# Side-chain replacements in a minibinder against RecX

The target is the regulatory protein RecX from Katanobacteria.

Target sequence: MIEEKTFQKIYSKALNFVSDIPRTRKEVLDRLDRYVFKLTLDSEDKYELKLSVLTLLEEDGLINDERYVRDFINNFKLSSKPRSIRKIKYFLFKKGITSDLIERELSLLEGSVETGNIEKELNKAVSRYSGLEGYQLRSKLTSYLLRKGYDGDMVYNVVDTFLGVK

Starting binder: SKEEIKELREFIAEMNEILERAIKQFEADGGKSEFLRNIIRSAARLKNLAEDQLKIAIEELARQ

Predicted structure:
């Protein structure tokens, strides 16, 4: 049986921990282990206390791994430094994010990042072929972007939109 | 008890520190962070509970 005072004290320590910087569910759970370690409770009561605090933090919107991953990925998108997808997956995996969540949020990122990246590449190609017009320009822009590995439908849409055909 | 009152006052002080930091950051971010709003709400709730308990503890001590 866990006293309300003890619950409030542990919750407040976790609240302070998450108020500092964003934390994942695993990070909070690991920290809760430290907070309850010193308590004179048996293992079952410590486990229940940790889960009860964790559950309330989730209900209060103070732990949200989906938000954590989205914010993490958005920070790299706003950064001008490209990061390998493998390194992003490894970092998030080490933070205790599930593989399903990692893959889902990265698929959303790749769509958004790919759109932004293709526009940057289009601008480079436009500068490179500035003396061309019409069909010749379209052909050069399209070939340039296809060689970079972008999806064909995306390439055609971006190029045709730029040239005013759509 | 006197010890319970001391502990409640320390807890309230801790919640005030969290509130002060979170409110300052919330205003600096233009009041748009739902996460900071959730922190403020949770800390305020804990503070209010502790203030209620403090009132009862003070009244109980006064009757001894």
């Amino acid at each position: 049986m866990i006293e309300e005072k003890t619950f409030q004290k542990i919750y407040s320590k976790a609240l302070n921990f998450v108020s500092d910087i964003p934390r994942t569910r695993k990070e909070v759970l690991d920290r809760l282990d430290r907070y309850v370690f010193k308590l004179t409770l048996d293992s079952e009561d410590k486990y229940e206390l940790k889960l009860s605090v964790l559950t309330l933090l989730e209900e209060d919107g103070l732990i949200n791994d989906e938000r954590y991953v989205r914010d993490f990925i958005n920070n790299f998108k706003l950064s001008s430094k490209p990061r390998s997808i493998r390194k992003i997956k490894y970092f998030l995996f080490k933070k205790g994010i599930t593989s399903d969540l990692i893959e889902r949020e990265l698929s959303l990122l790749e769509g958004s990042v790919e759109t932004g990246n293709i526009e940057k590449e289009l601008n480079k190609a436009v500068s490179r072929y500035s003396g061309l017009e019409g069909y010749q320009l379209r052909s050069k822009l399209t070939s340039y972007l296809l060689r970079k590995g972008y999806d064909g439908d995306m390439v055609y849409n971006v190029v045709d939109t730029f040239l005013g055909v759509k | 008890s006197k010890e319970e009152i001391k502990e409640l006052r320390e807890f309230i002080a801790e919640m005030n520190e969290i509130l002060e930091r979170a409110i300052k950051q919330f205003e600096a971010d233009g009041g748009k962070s739902e996460f900071l709003r959730n922190i403020i709400r949770s800390a305020a709730r804990l503070k209010n509970l502790a203030e209620d308990q403090l009132k009862i503890a003070i009244e109980e001590l006064a009757r001894q």

All structures and outcomes here are computed predictions, and none has been checked by experiment.

## Trial 1: I39->L

Binder I39, on helix 2, packs against target S19 and L62. With leucine there, predicted binding is essentially unchanged, and the starting design remains the running best. L39 keeps both contacts and adds target L15, while binder S42 loses its hold on L15. The two similar hydrophobic side chains appear interchangeable here.

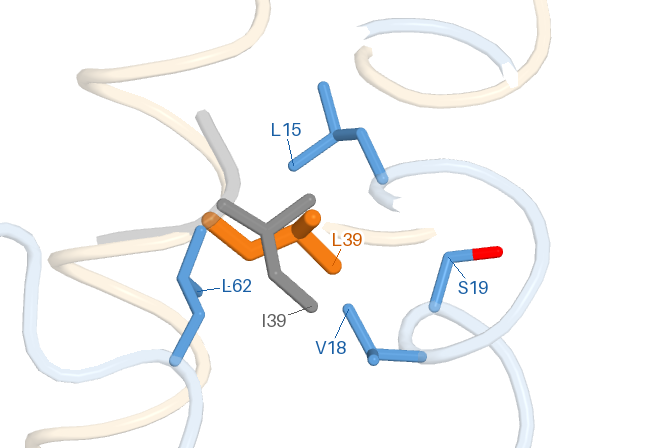
I39->L beside target L15, V18, S19 and L62, with the old side chain gray, the new one orange and target residues blue. In every panel, a dashed line is a polar contact in that particular model; the text counts only contacts that most of the models share.

## Trial 2: F35->N, L49->N

On binder helix 2, F35 rests against target L62 and R67, and L49 grazes target Q8. The modelled interface deteriorates sharply, so both replacements are dropped. The variant has no reliable placement on the target. Exchanging hydrophobic side chains for small polar amides probably removes needed packing, though the two effects cannot be separated.

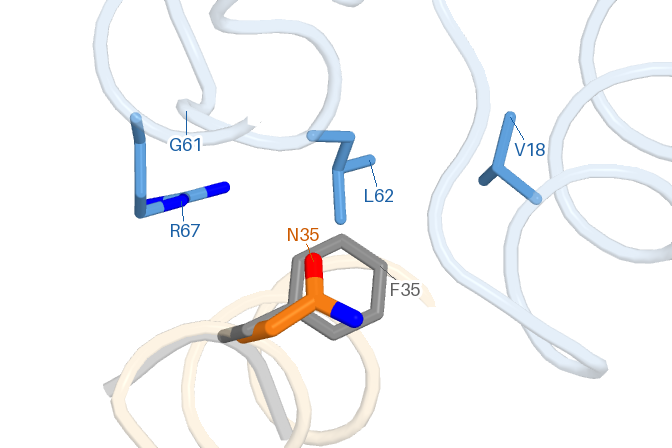
F35->N with target V18, G61, L62 and R67.

## Trial 3: S42->L, A43->I, R45->K

In the middle of binder helix 2, S42 hydrogen-bonds to target Y11 and packs against L15. Binder A43 brushes that same leucine, and R45 forms a salt bridge with target D60.

The variant is predicted to bind far more weakly and is discarded. Its position on the target is uncertain, leaving no contacts to interpret. Two enlarged side chains may crowd the interface, or lysine may reach D60 less well.

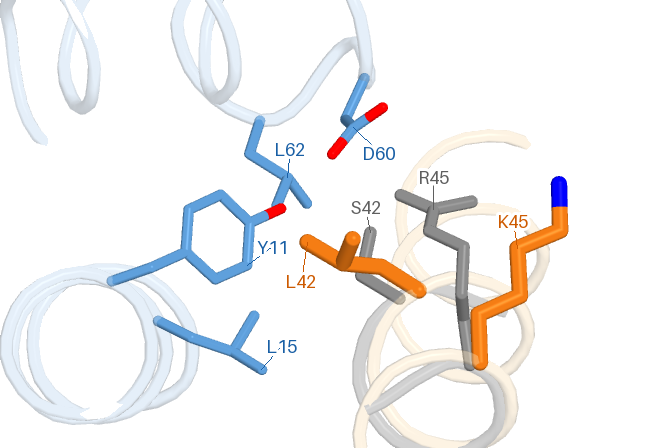
S42->L and R45->K, overlaid on the earlier design's pose, with target Y11, L15, D60 and L62.

## Trial 4: Q25->R, S42->A

Binder Q25, on helix 1, has no lasting target contact, while S42 engages target Y11 and L15. The modelled interface improves greatly, and this variant becomes the running best.

R25 hydrogen-bonds to the backbone of target S19, as binder R21 loses its bond to that serine. A42 gives up the bond to Y11 but still packs against L15. A methyl group may suit this largely hydrophobic spot better than a hydroxyl, but either replacement could account for the gain.

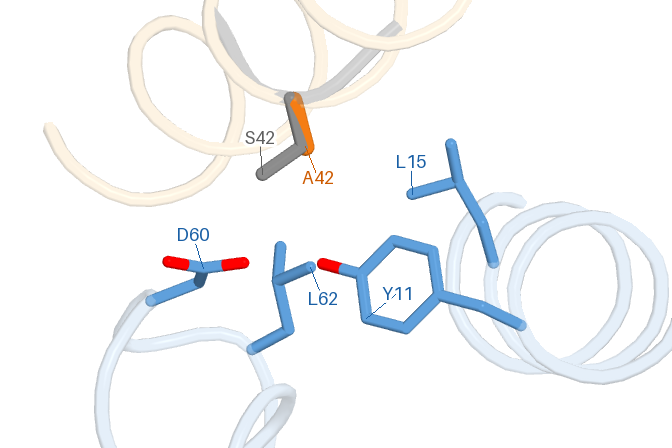
S42->A with target Y11, L15, D60 and L62.

## Trial 5: N38->E, I39->M

In the running best, binder N38 hydrogen-bonds to the backbone of target G61, and I39 contacts target S19 and L62. Predicted binding is much weaker, and neither replacement is kept.

E38 loses the hydrogen bond and only skims target D60 and L62. M39 reaches target L15 and V18 as well as the old partners, so touching more residues is no guarantee of a better fit. The flexible methionine, the lost bond or their combination may be responsible.

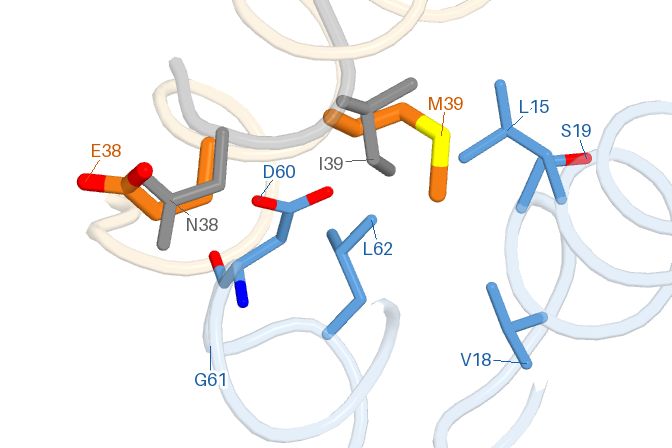
I39->M and N38->E with target L15, V18, S19, D60, G61 and L62.

## Trial 6: R45->S

Binder R45 pairs with the carboxylate of target D60. The serine variant is predicted to bind more weakly, so arginine stays. Short and uncharged, S45 makes no steady contact with the target. Because this is the only replacement, the lost salt bridge is a likely explanation.

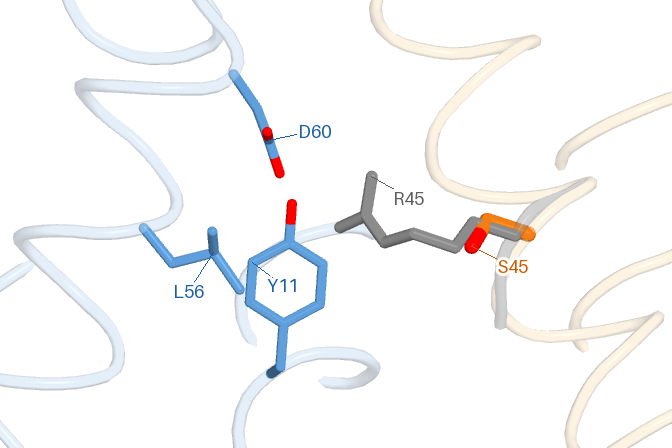
R45->S with target Y11, L56 and D60.

## Trial 7: F11->I

Binder F11, on helix 1, lies against target S12. The modelled interface improves, and I11 joins the running best.

I11 itself only lightly touches target Q8, K9 and S12, but contacts shift around it. Binder M15 gains packing on target L15, and binder Q53 hydrogen-bonds to target Q8. Binder R21 trades a hydrogen bond with target N16 for a salt bridge with target D20, while binder L46 leaves target Y11. A more compact hydrophobic side chain may let the helices settle more favorably.

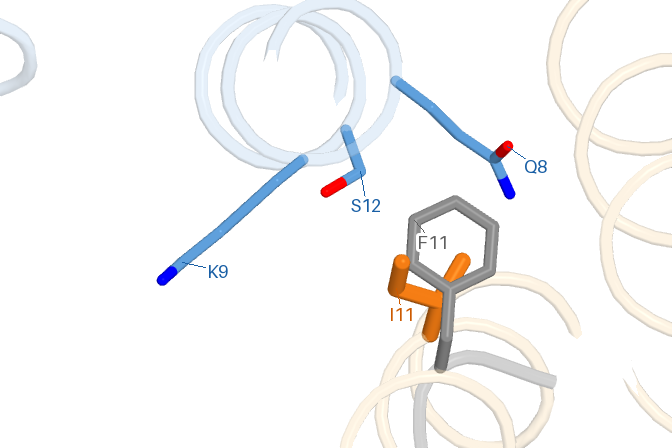
F11->I with target Q8, K9 and S12.

## Trial 8: E20->D, F35->Y

Binder E20, on helix 1, makes no regular contact with the target, and F35 now packs against target L62. Predicted binding stays about level, leaving the running best as it is.

The binder's new aspartate also stays out of contact. Y35 keeps L62, adds target P22 and hydrogen-bonds to the backbone of target V18. The hydroxyl is accommodated, but these added contacts bring no evident benefit here.

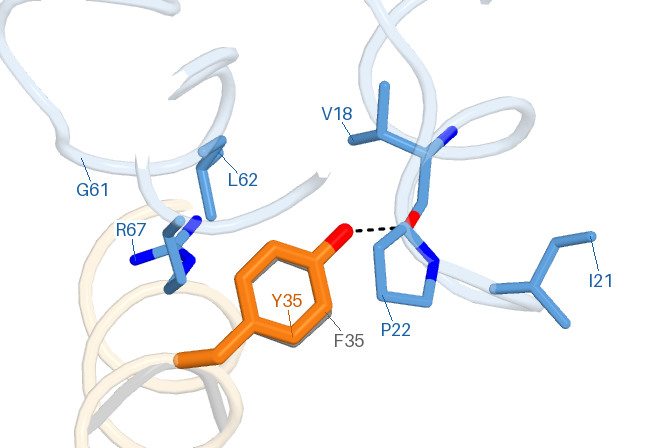
F35->Y with target V18, I21, P22, G61, L62 and R67.

## Trial 9: E14->Y, A42->V

Binder E14, on helix 1, packs against target N16, and A42 against target L15. The modelled interface deteriorates, and the pair is set aside.

Y14 adds a hydrogen bond to N16, and V42 touches target Y11, L15, D60 and L62. Binder R41 gains bonds to D60, but N38 loses target G61, and L46 moves from target Q8 and S12 to Y11. Valine's branching may displace helix 2, although the tyrosine could also contribute.

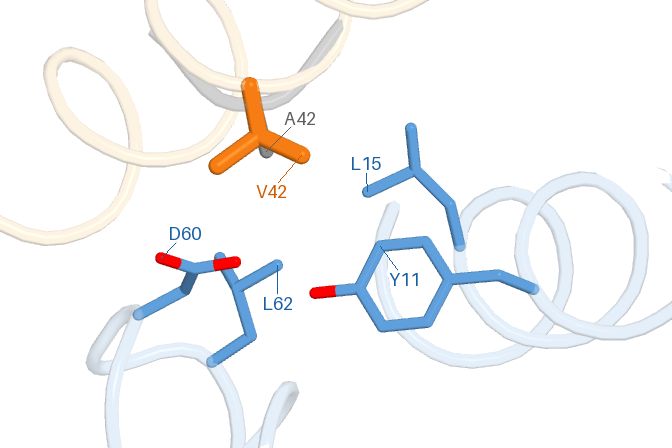
A42->V with target Y11, L15, D60 and L62.

## Trial 10: R25->L, N38->E, I39->L

Binder R25 and N38 hydrogen-bond to the backbone of target S19 and G61, respectively, and I39 packs against target S19 and L62. There is little change in predicted binding, so the running best stands.

Both backbone bonds disappear, while L39 adds target L15. Binder R21 switches from target D20 to S19, perhaps compensating for R25. Since E38 is tolerated here, methionine becomes the stronger suspect in trial 5, though the surrounding sequence differs.

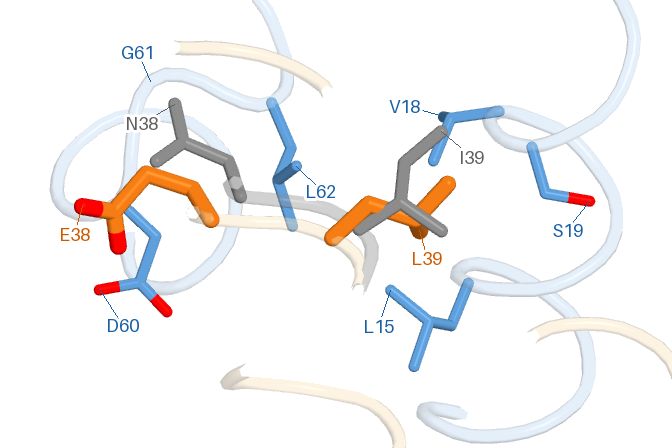
I39->L and N38->E with target L15, V18, S19, D60, G61 and L62.

## Trial 11: E7->M, Q53->E

Binder E7, early in helix 1, forms a salt bridge with target K9, and Q53, on helix 2, hydrogen-bonds to target Q8. The modelled interface neither improves nor deteriorates appreciably, and nothing is carried forward.

M7 packs along target K5 and K9, whose side chains are partly hydrocarbon. E53 keeps the Q8 bond but brings a negative charge near target E4. Either this edge of the interface is permissive or the effects offset each other.

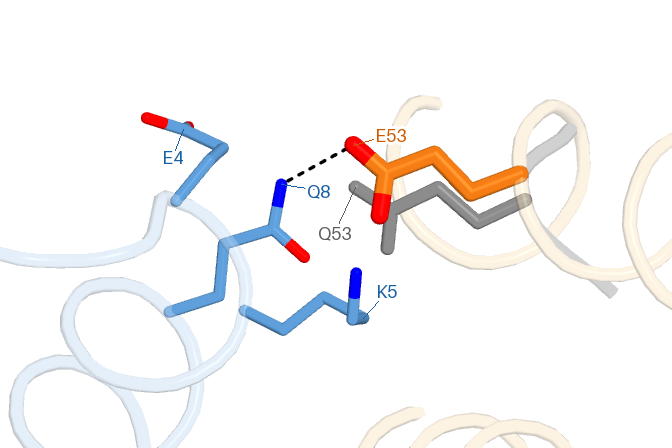
Q53->E with target E4, K5 and Q8.

## Trial 12: E4->D, R25->Y

On binder helix 1, E4 only just reaches target K5, and R25 bonds to the backbone of target S19. The variant is predicted to bind about as tightly as the running best and is not adopted.

D4 forms a salt bridge with K5. Y25 has no stable contact, and binder R21 again takes over S19. Arginine at 25 thus seems dispensable, which points indirectly to A42 as the more useful replacement in trial 4.

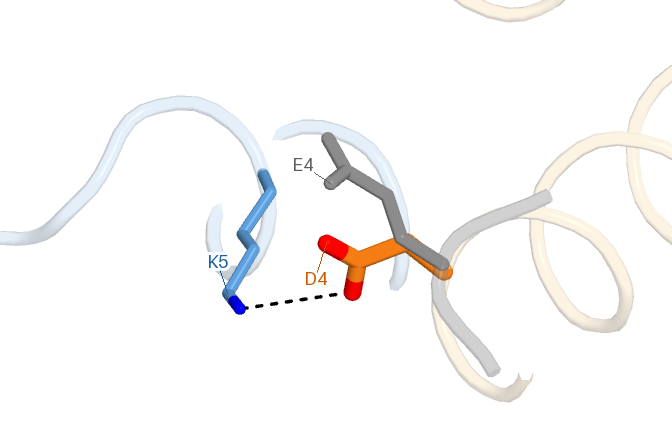
E4->D with target K5.

## Trial 13: F26->L, F35->Y, I39->L

Binder F26, on helix 1, has no persistent target contact. Binder F35 and I39 both touch target L62, and I39 also meets target S19. Together the replacements give tighter predicted binding, and all three enter the running best.

Y35 again adds target P22 and the hydrogen bond to the V18 backbone, while L39 adds target L15. Neither brought a gain in its earlier trials. They may cooperate, or L26, which stays off the target, may adjust the binder's own packing.

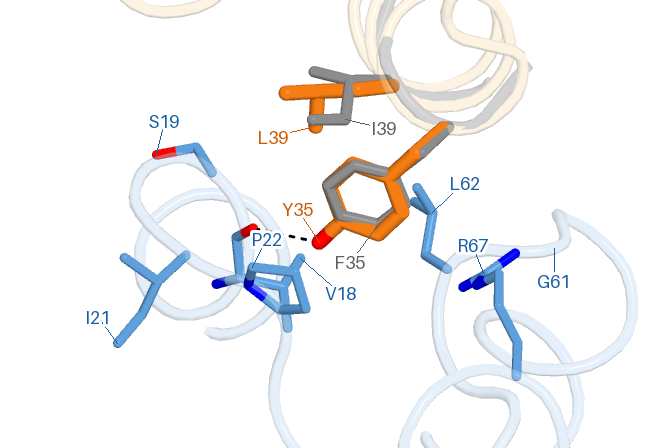
F35->Y and I39->L with target V18, S19, I21, P22, G61, L62 and R67.

## Trial 14: L46->Y

Binder L46, on helix 2, sits against target Q8 and S12. With tyrosine, the modelled interface deteriorates markedly, so leucine is retained. Y46 keeps Q8 but exchanges S12 for target Y11, and binder R25 gains a bond to the backbone of target D20. The large, rigid ring probably fits poorly against this stretch of target helix.

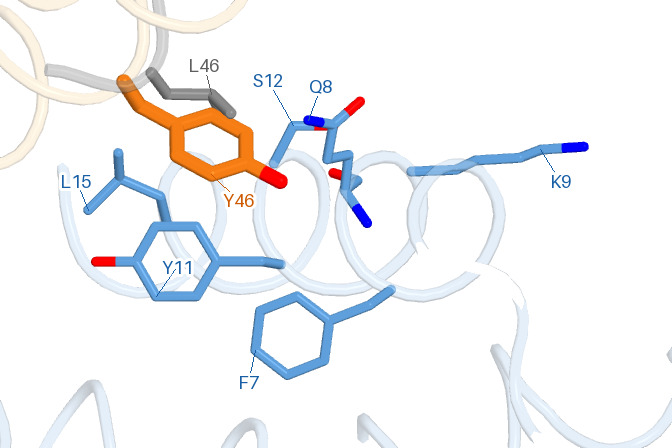
L46->Y with target F7, Q8, K9, Y11, S12 and L15.

## Trial 15: A42->F, L49->R

Binder A42 now packs against target L15 and D60, and L49 against target Q8. Much weaker binding is predicted, and the running best is unchanged.

R49 forms a salt bridge with target E4, but F42 loses L15. Binder R45 loses its salt bridge with D60, and N38 shifts from the backbone of target G61 to that of D60. Crowding at 42 would agree with trials 3 and 9, although none of these tests that position alone.

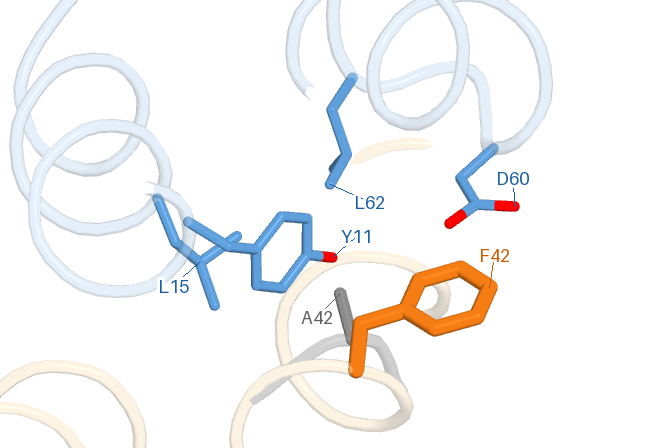
A42->F with target Y11, L15, D60 and L62.

## Trial 16: E7->N, I11->S

Binder E7 now makes only glancing contact with target K9, while I11 packs against target S12. This variant is predicted to bind more weakly and is not kept.

N7 has no steady partner, S11 scarcely reaches S12, and binder L46 shifts from target Q8 to Y11. Because position 7 accepted methionine earlier, lost hydrophobic bulk at 11 is the likelier cause, though it is not isolated.

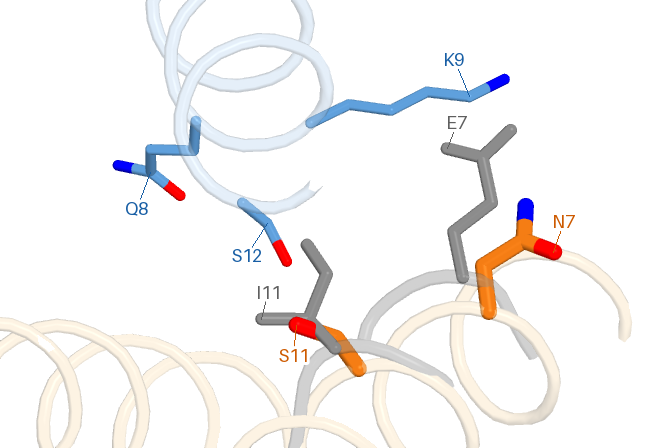
I11->S and E7->N with target Q8, K9 and S12.

## What the target wants from a binder

The overall best comes from trial 13 and carries F11->I, Q25->R, F26->L, F35->Y, I39->L and S42->A. It has a confidently modelled interface and is predicted to bind far more tightly than the starting design.

Final binder: SKEEIKELREIIAEMNEILERAIKRLEADGGKSEYLRNLIRAAARLKNLAEDQLKIAIEELARQ

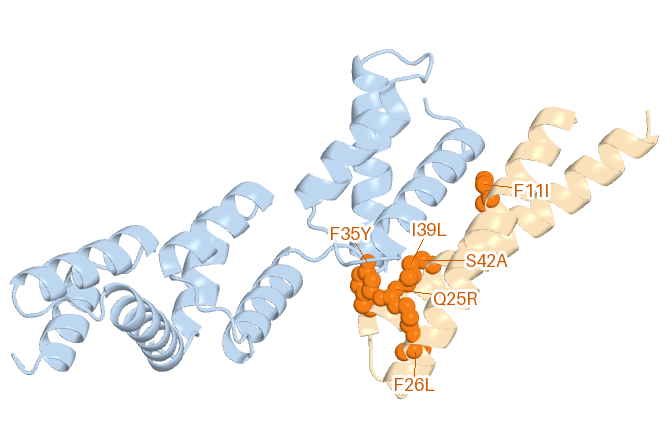
The whole final complex, with the target pale blue, the binder pale orange and side chains that differ from the start as orange spheres.

The predictions favor a closely fitting hydrophobic face against target S12, L15 and L62. On binder helix 2, this means an aromatic residue at 35, leucine or isoleucine at 39, alanine at 42 and leucine at 46, with L49 resting on target Q8. On helix 1, isoleucine is preferred to phenylalanine at 11, while M15 and I18, never varied, pack against target L15.

Among polar contacts, the salt bridge from binder R45 to target D60 has the clearest support. Binder positions 4, 7, 25, 38 and 53 accept other side chains in at least one combination.

The predictions argue most directly against tyrosine at binder position 46 and serine at 45. Evidence from combined replacements also disfavors larger side chains at 42, methionine at 39, and small polar residues at 11, 35 or 49.